# A minibinder against a NUMOD4 domain-containing protein

Greasy and charged side chains lie close together at this site on the NUMOD4 domain-containing protein of Culicoidibacter larvae. A binder has to cover nonpolar helical surface while accommodating the arginines and glutamates around it, and any polar group it buries needs a partner to replace the water it loses. All structures and binding outcomes here are computed, and none comes from an experiment.

Target sequence: MNMEIWKKIPGLDVTYEASNTGKIQRQYRSKDKLLTGYHKRGKKVVKVKRQGKMVETSWSKLVWSAFNGPIPEGGYVRRKNCRLGYELDNLILLSNKQNGKMFGGLQKKADIVVYESDQEQRFFISARSAGRYLHLSYQTVLDTINNKIKKPIYPLRKATFEERQGIVGMVRQSRGINYIEE

Starting binder, 73 residues: MKLYLKDKGVFAEVFEWKGKFFLFLYKDGETPLSEDATIIPITDKTNFSPDEQLGLSPEEIKKIAKKLLEAQQ

A model of the two together, with the target as the first chain:
């Protein structure tokens, strides 16, 4: 029989508990109440009472911290598999640097690079990604897409604005995130 | 429409934009826009190269693309 384990979430004014199955409840004197949470910019969040105030907090952080302790400053908790729920086994602690690399979006000003031959077309999120695929230095890729190489070996170019918007838009629309360019 | 390739730890998705389909391949724990994601427009003439980073052969990628496109119908 699978046992559901509940532990107290550290650092909150009143007793909140999270389960290893990804549930969160608040203890009241006469009953416990399950929280529902809501989605905001692709993240599940919920308001909890902390330091006299109701503070919007990540669902993932609350579940993770109940079992693993306080999250280090700059830490970020995400699901390992976005198709699954907020079960403890599906959560991972990352640094902001790891999260930016792993789940971070396309840098706003980074060019998407297109490899375009008669037989293959492939899009790369960045010049570094293209360089890894083609075994070229980052600077070589940049020089190629910026037309600084007289006889380029590789058919590389910058994606057009429309292509960039299409690629990013397809993914963000599927995730319920509206793209807003700054 | 998403497939998960358990033996590789890879997700595959197809999206349509301007009448073209785009195949996105990315590792579990990443996103379709992650730096190491593979983004391939699918056409009748598309020849797939191996994906060394994700451990996928051209035949595997072709099969994935076919299955995802069939599911669109």
């Amino acid at each position: 029989m699978n046992m559901e384990i509940w532990k107290k979430i550290p650092g909150l004014d009143v007793t909140y508990e999270a389960s290893n199955t990804g549930k969160i409840q608040r203890q009241y004197r006469s009953k416990d109440k399950l929280l529902t949470g809501y989605h905001k910019r692709g993240k599940k969040v919920v308001k909890v009472k902390r330091q006299g105030k109701m503070v919007e907090t990540s669902w993932s952080k609350l579940v993770w911290s109940a079992f693993n302790g306080p999250i280090p400053e700059g830490g970020y908790v995400r699901r390992k598999n976005c198709r699954l729920g907020y079960e403890l086994d599906n959560l991972i602690l990352l640094s902001n640097k790891q999260n930016g690399k792993m789940f971070g979006g396309l840098q706003k000003k980074a060019d998407i690079v297109v490899y375009e031959s008669d037989q293959e077309q492939r899009f790369f999120i960045s010049a570094r990604s293209a360089g890894r695929y083609l075994h070229l230095s980052y600077q070589t890729v940049l020089d190629t897409i910026n037309n600084k190489i007289k006889k380029p070996i590789y058919p590389l170019r910058k994606a057009t604005f429309e292509e960039r918007q299409g690629i990013v838009g397809m993914v963000r629309q599927s995730r319920g995130i509206n793209y807003i360019e700054e | 429409m998403k497939l998960y390739l358990k033996d590789k730890g890879v997700f595959a998705e197809v999206f349509e934009w301007k009448g073209k389909f785009f195949l996105f391949l990315y590792k579990d724990g990443e996103t379709p826009l992650s730096e190491d994601a593979t983004i391939i427009p699918i056409t009748d003439k598309t020849n797939f190269s191996p994906d060394e980073q994700l451990g996928l052969s051209p035949e595997e990628i072709k099969k994935i693309a076919k299955k995802l496109l069939e599911a669109q119908q």

In the starting model, the binder's sheet lies against the target helix carrying Ile167, Met170 and Val171. The binder's fourth strand pairs with the target strand at Phe123, and its loops reach the polar residues nearby. Each variant is built on the baseline, meaning the best design so far, and is compared with it. Swaps always refer to binder residues.

## The middle of the sheet

The predicted effect of F24P/E52V on binding is strongly unfavorable. In the baseline, binder Phe24 rests on target Ile167, Met170 and Val171 from the third strand, while binder Glu52 only grazes target His135 from a loop. The variant cannot be placed on the target with confidence. Proline removes both the aromatic ring and a backbone NH from a strand, which makes it the likelier cause, though the two swaps are not separated. The starting design remains the baseline.

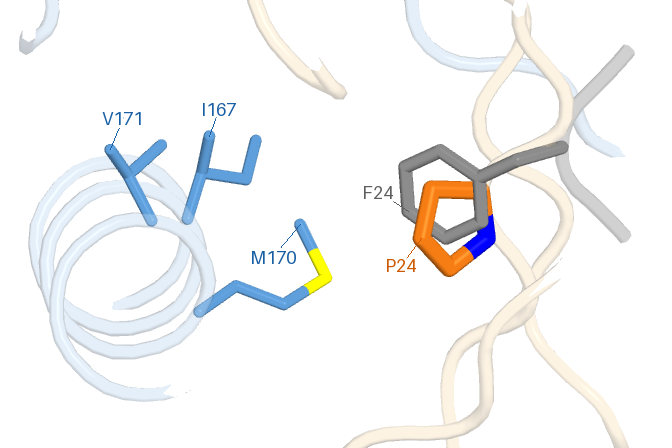
F24P beside target Ile167, Met170 and Val171, with the old side chain in gray, the new one in orange and target residues in blue. Only one of the repeated predictions is pictured each time, with dashes for its possible hydrogen bonds; the discussion ignores those that don't recur across predictions.

F24L roughly matches the baseline in predicted binding. Leucine gives up the ring's contacts with target Ile167, Met170 and Val171 and just brushes Ser174, and the binder shifts. Binder Tyr26 and Pro32 lose target Arg175, and binder Lys2 moves away from that like charge to meet target Gly176 and Tyr179, while binder Met1 settles on target Ile180. These new contacts may offset the losses, so the tie does not show that leucine does the same job. Phe24 stays.

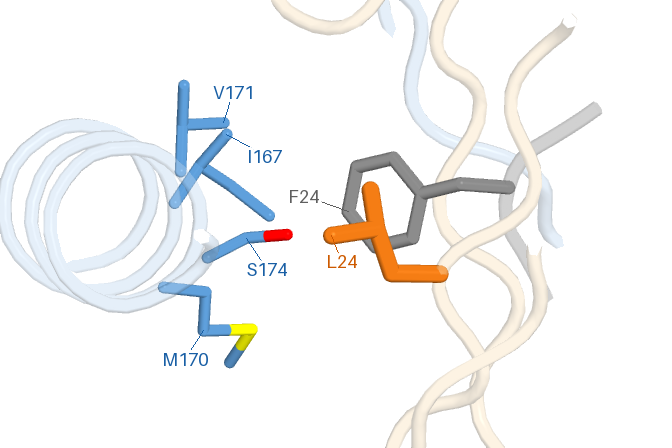
F24L with target Ile167, Met170, Val171 and Ser174.

## The first strand and the rim

L3R is predicted to make the binder hold the target better. Position 3 is on the first strand, and neither leucine nor arginine keeps a steady contact with the target, so the contacts do not explain the gain. L3R enters the baseline.

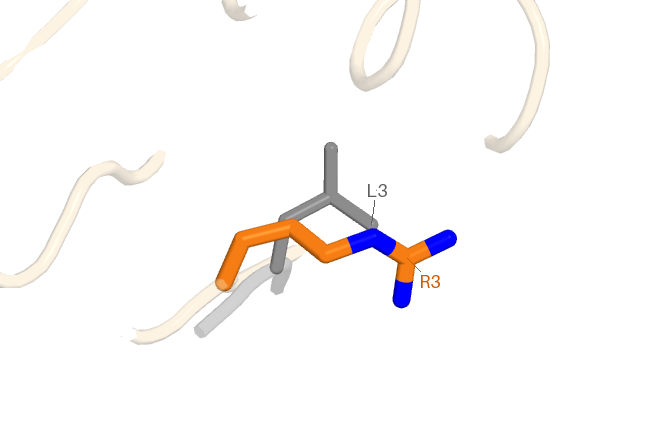
L3R, with no target residue near enough to be drawn.

For E13S/E35L, the computed effect on binding is strongly unfavorable. Binder Glu13, on the second strand, forms a salt bridge with target Arg175. Binder Glu35, in a loop, forms one with target Arg132 and hydrogen-bonds to Ser126 and, through backbone, to Ser129. The variant has no reliable docked model. Losing acidic partners for both arginines is a plausible cause, but the share of each swap is unknown. Both glutamates are kept.

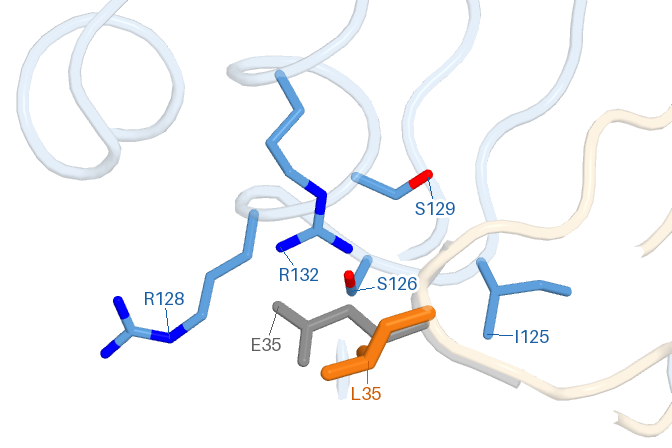
E35L among target Ile125, Ser126, Arg128, Ser129 and Arg132.

L5F outperforms the baseline in the prediction. This first-strand position has no lasting target contact with either side chain, but binder Phe22 and Ile39 now both pack against target Ile167. The larger ring may adjust how the sheet sits, an indirect effect that the model suggests without establishing. L5F is carried forward.

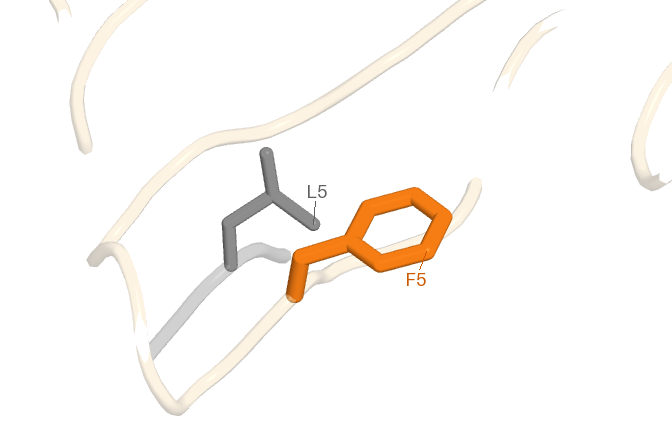
L5F, which has no target residue close enough to show.

## The loop after the fourth strand

With Q53L, the binder is expected to bind far worse. Binder Gln53 makes only a glancing contact with target Arg132, yet the leucine variant yields no trustworthy placement. So slight a contact does not account for the loss, although a nonpolar side chain might disturb the loop or sit poorly in these polar surroundings. Gln53 is retained.

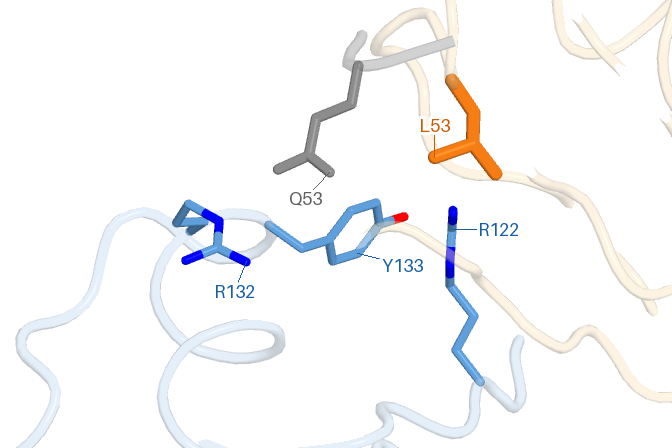
Q53L laid onto the earlier design's pose, near target Arg122, Arg132 and Tyr133.

The predicted effect of K45N is essentially nil. Neither lysine nor asparagine at this loop position holds on to the target. Binder Thr38 picks up a contact with target Arg122, with no evident benefit, and the baseline is unchanged.

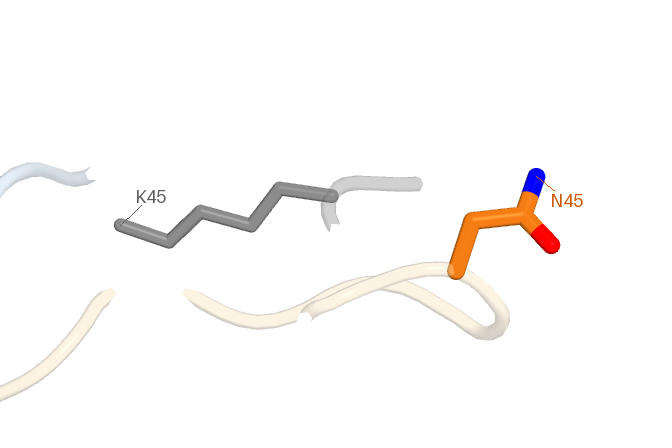
K45N, with the old binder laid onto the new pose and no target residue within drawing range.

## The helix-facing surface and its neighboring loops

F15W/N47Q falls far below the baseline in computed binding. Binder Phe15, on the second strand, lies against target Met170, Val171 and Ser174, while binder Asn47 lightly touches target Gln119 and Glu120 in this baseline. After the swaps, the complex cannot be modelled with confidence. Tryptophan may be too bulky for the space against the helix, but the longer amide at 47 could also contribute. Neither swap is kept.

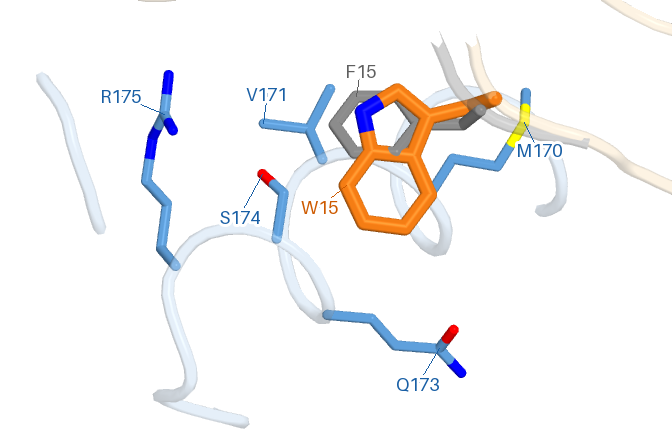
F15W next to target Met170, Val171, Gln173, Ser174 and Arg175.

F24E is predicted to weaken binding greatly. It puts a carboxylate where the binder's ring covered target Ile167, Met170 and Val171, and no dependable pose results. Those side chains cannot compensate a buried charge. Taken with the tolerated leucine and the poor proline-containing variant, this suggests that position 24 needs a nonpolar residue compatible with a strand. The baseline keeps Phe24.

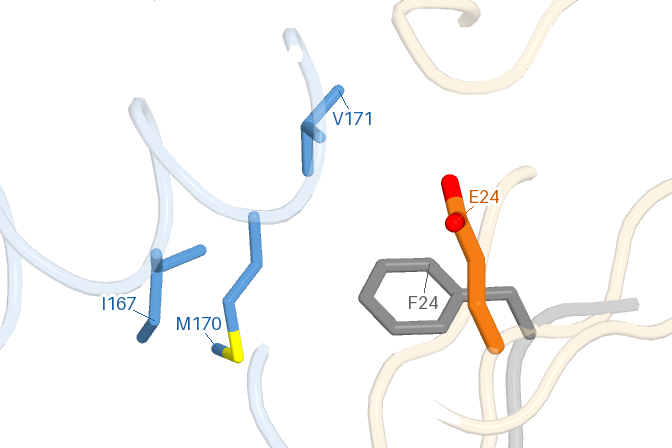
F24E facing target Ile167, Met170 and Val171.

The modelled effect of E30D on binding is unfavorable. Binder Glu30 reaches from a loop to form a salt bridge with target Lys97, whereas aspartate has no steady partner. It carries the same charge but is one methylene shorter, which probably leaves it out of reach. Among other changes, binder Lys18 loses its contact with target Glu162, and binder Phe22 loses target Ile167. Glu30 stays.

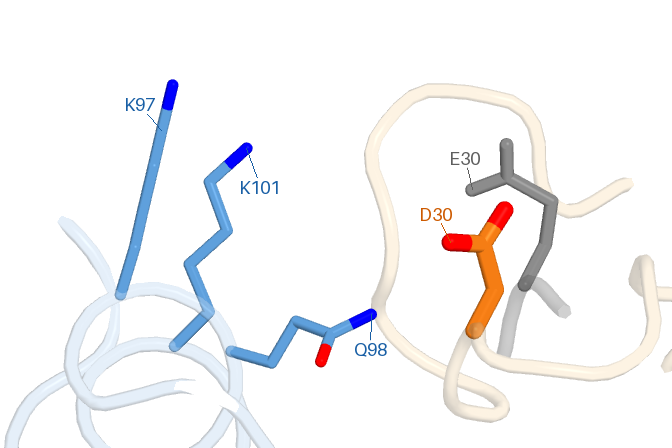
E30D with target Lys97, Gln98 and Lys101.

## The paired strand edge

P41R/T43R comes out ahead of the baseline in predicted binding. Binder Pro41, in the fourth strand, packs against target Gln121 and Phe123 but has no backbone NH to offer. Arg41 keeps the Gln121 contact, gives up Phe123 and adds a backbone-to-backbone hydrogen bond with Gln121, extending the strand pairing. In the following loop, binder Thr43 has no steady contact, while Arg43 hydrogen-bonds to the backbone of target Ser117.

Binder Ser49 also gains a backbone hydrogen bond with target Glu120, although a few contacts along the helix lapse, including that of binder Phe15 with target Val171. Better strand pairing and added positive charge near an acidic target loop could both help, and neither swap is tested alone. Both join the baseline.

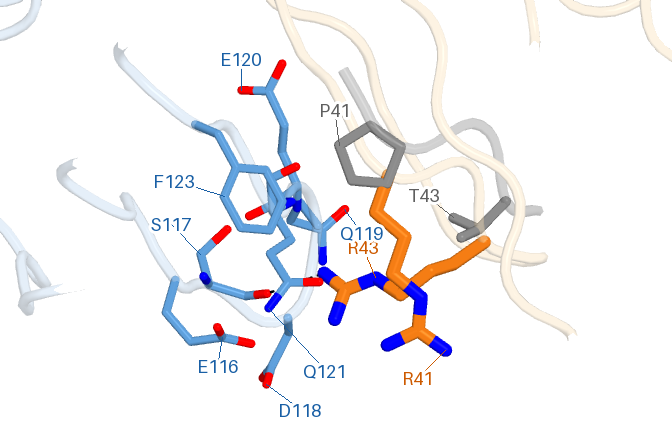
P41R/T43R along target Glu116, Ser117, Asp118, Gln119, Glu120, Gln121 and Phe123.

## Around target Met170

F15L/E52P is expected to improve the binder's grip on the target. Binder Phe15 at this stage touches target Met170 and Ser174, and leucine keeps both while restoring the contact with Val171. Position 52 trades a faint contact with target His135 for an equally faint one with Tyr133, and binder Asp51 gains a salt bridge with target Arg122. A compact side chain may fit the helix better, consistent with the poor tryptophan-containing variant, and proline may steady the loop. The credit cannot be divided, and the pair is carried forward.

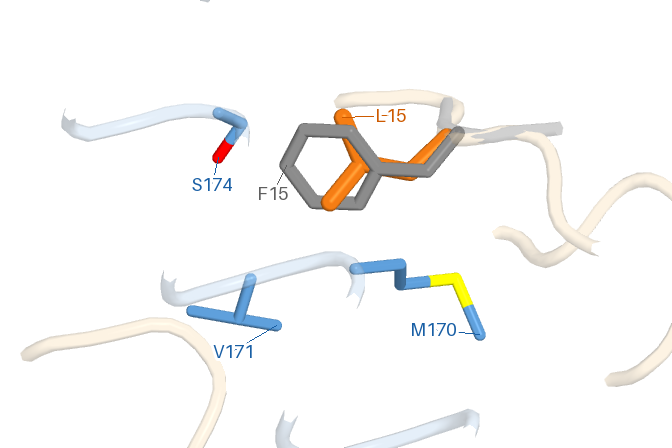
F15L with target Met170, Val171 and Ser174, the old binder laid onto the new pose.

For W17I/F22M, the predicted effect is strongly unfavorable. Binder Trp17, on the second strand, spans target Glu162, Glu163, Gly166 and Met170, whereas isoleucine reaches only Gly166 and Ile167. Binder Phe22, on the third strand, bridges target Phe123 and Met170, and methionine keeps Phe123 but exchanges Met170 for Ile167.

The binder shifts, taking its Leu15 off target Val171 and Ser174 and bringing its Met1 onto target Asn178, Tyr179 and Ile180. The broad rings appear to cover Met170 and seat the sheet in a way the replacements cannot, though their separate roles are untested. Both rings stay.

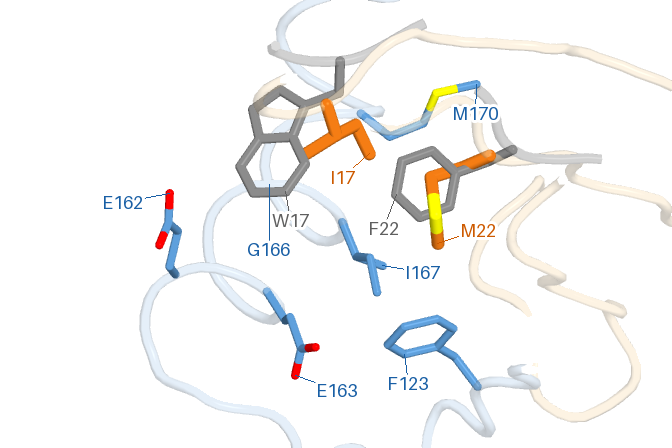
W17I/F22M with target Phe123, Glu162, Glu163, Gly166, Ile167 and Met170.

## Polar contacts at the edges

N47E is about level with the baseline in computed binding. Binder Asn47 now packs on target Gln119 and hydrogen-bonds to it, both backbone to backbone and through a side chain. Glutamate loses the side-chain bond but keeps the rest, which suggests that the backbone contact matters more here. The swap is not adopted.

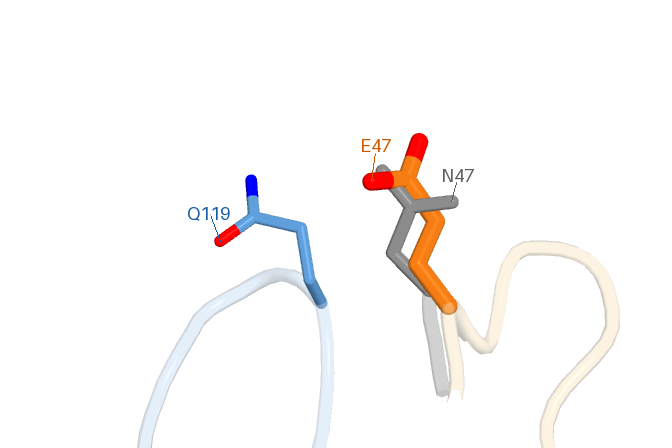
N47E beside target Gln119.

E13R is predicted to make the binder bind less well. The salt bridge from binder Glu13 to target Arg175 gives way to a hydrogen bond with target Ser174, and binder Lys2 no longer sits close to Arg175. The new bond apparently does not repay the lost charge pair, a reading that also fits the earlier variant with serine at 13. Glu13 is kept.

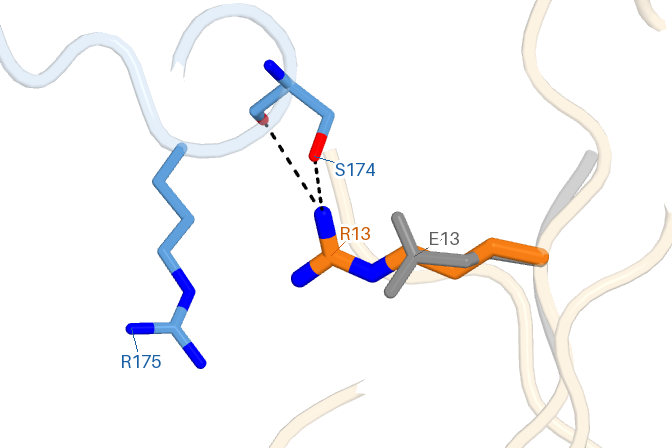
E13R near target Ser174 and Arg175.

## What the target wants

The best design carries L3R/L5F/F15L/P41R/T43R/E52P. It is predicted to bind far better than the starting design, and its interface is modelled with confidence.

Final binder: MKRYFKDKGVFAEVLEWKGKFFLFLYKDGETPLSEDATIIRIRDKTNFSPDPQLGLSPEEIKKIAKKLLEAQQ

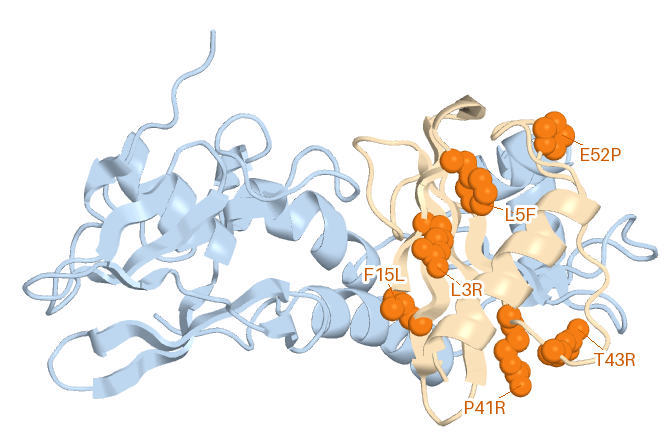
The whole final complex, with the target in pale blue, the binder in pale orange and side chains that differ from the start as orange spheres.

The predictions favor a nonpolar sheet face over target Ile167, Met170 and Val171. On the binder, that means leucine at 15, aromatic rings at 17 and 22, and phenylalanine at 24, where leucine ties only with a shifted pose. Binder Leu33 adds cover over target Ile125, Val168 and Val171. Along the strand edge, the favored design pairs the backbones of binder Ile39, Arg41 and Asn47 with target Phe123, Gln121 and Gln119.

Around this core, the models favor complementary charges with enough reach. Binder Glu13 meets target Arg175, Asp36 meets Arg132, Asp51 meets Arg122, and Arg43 meets Glu116 in the final model, while binder Glu35 bonds to target Ser126 and Ser129. Binder Arg3 and Phe5 are favored without steady target contacts of their own.

The predictions argue against a charge at binder position 24, a reversed charge at 13, a shorter acid at 30 and leucine at 53. Proline at 24, tryptophan at 15, removal of the acids at 13 and 35, and loss of the rings at 17 and 22 also look risky, though that evidence comes only from paired swaps.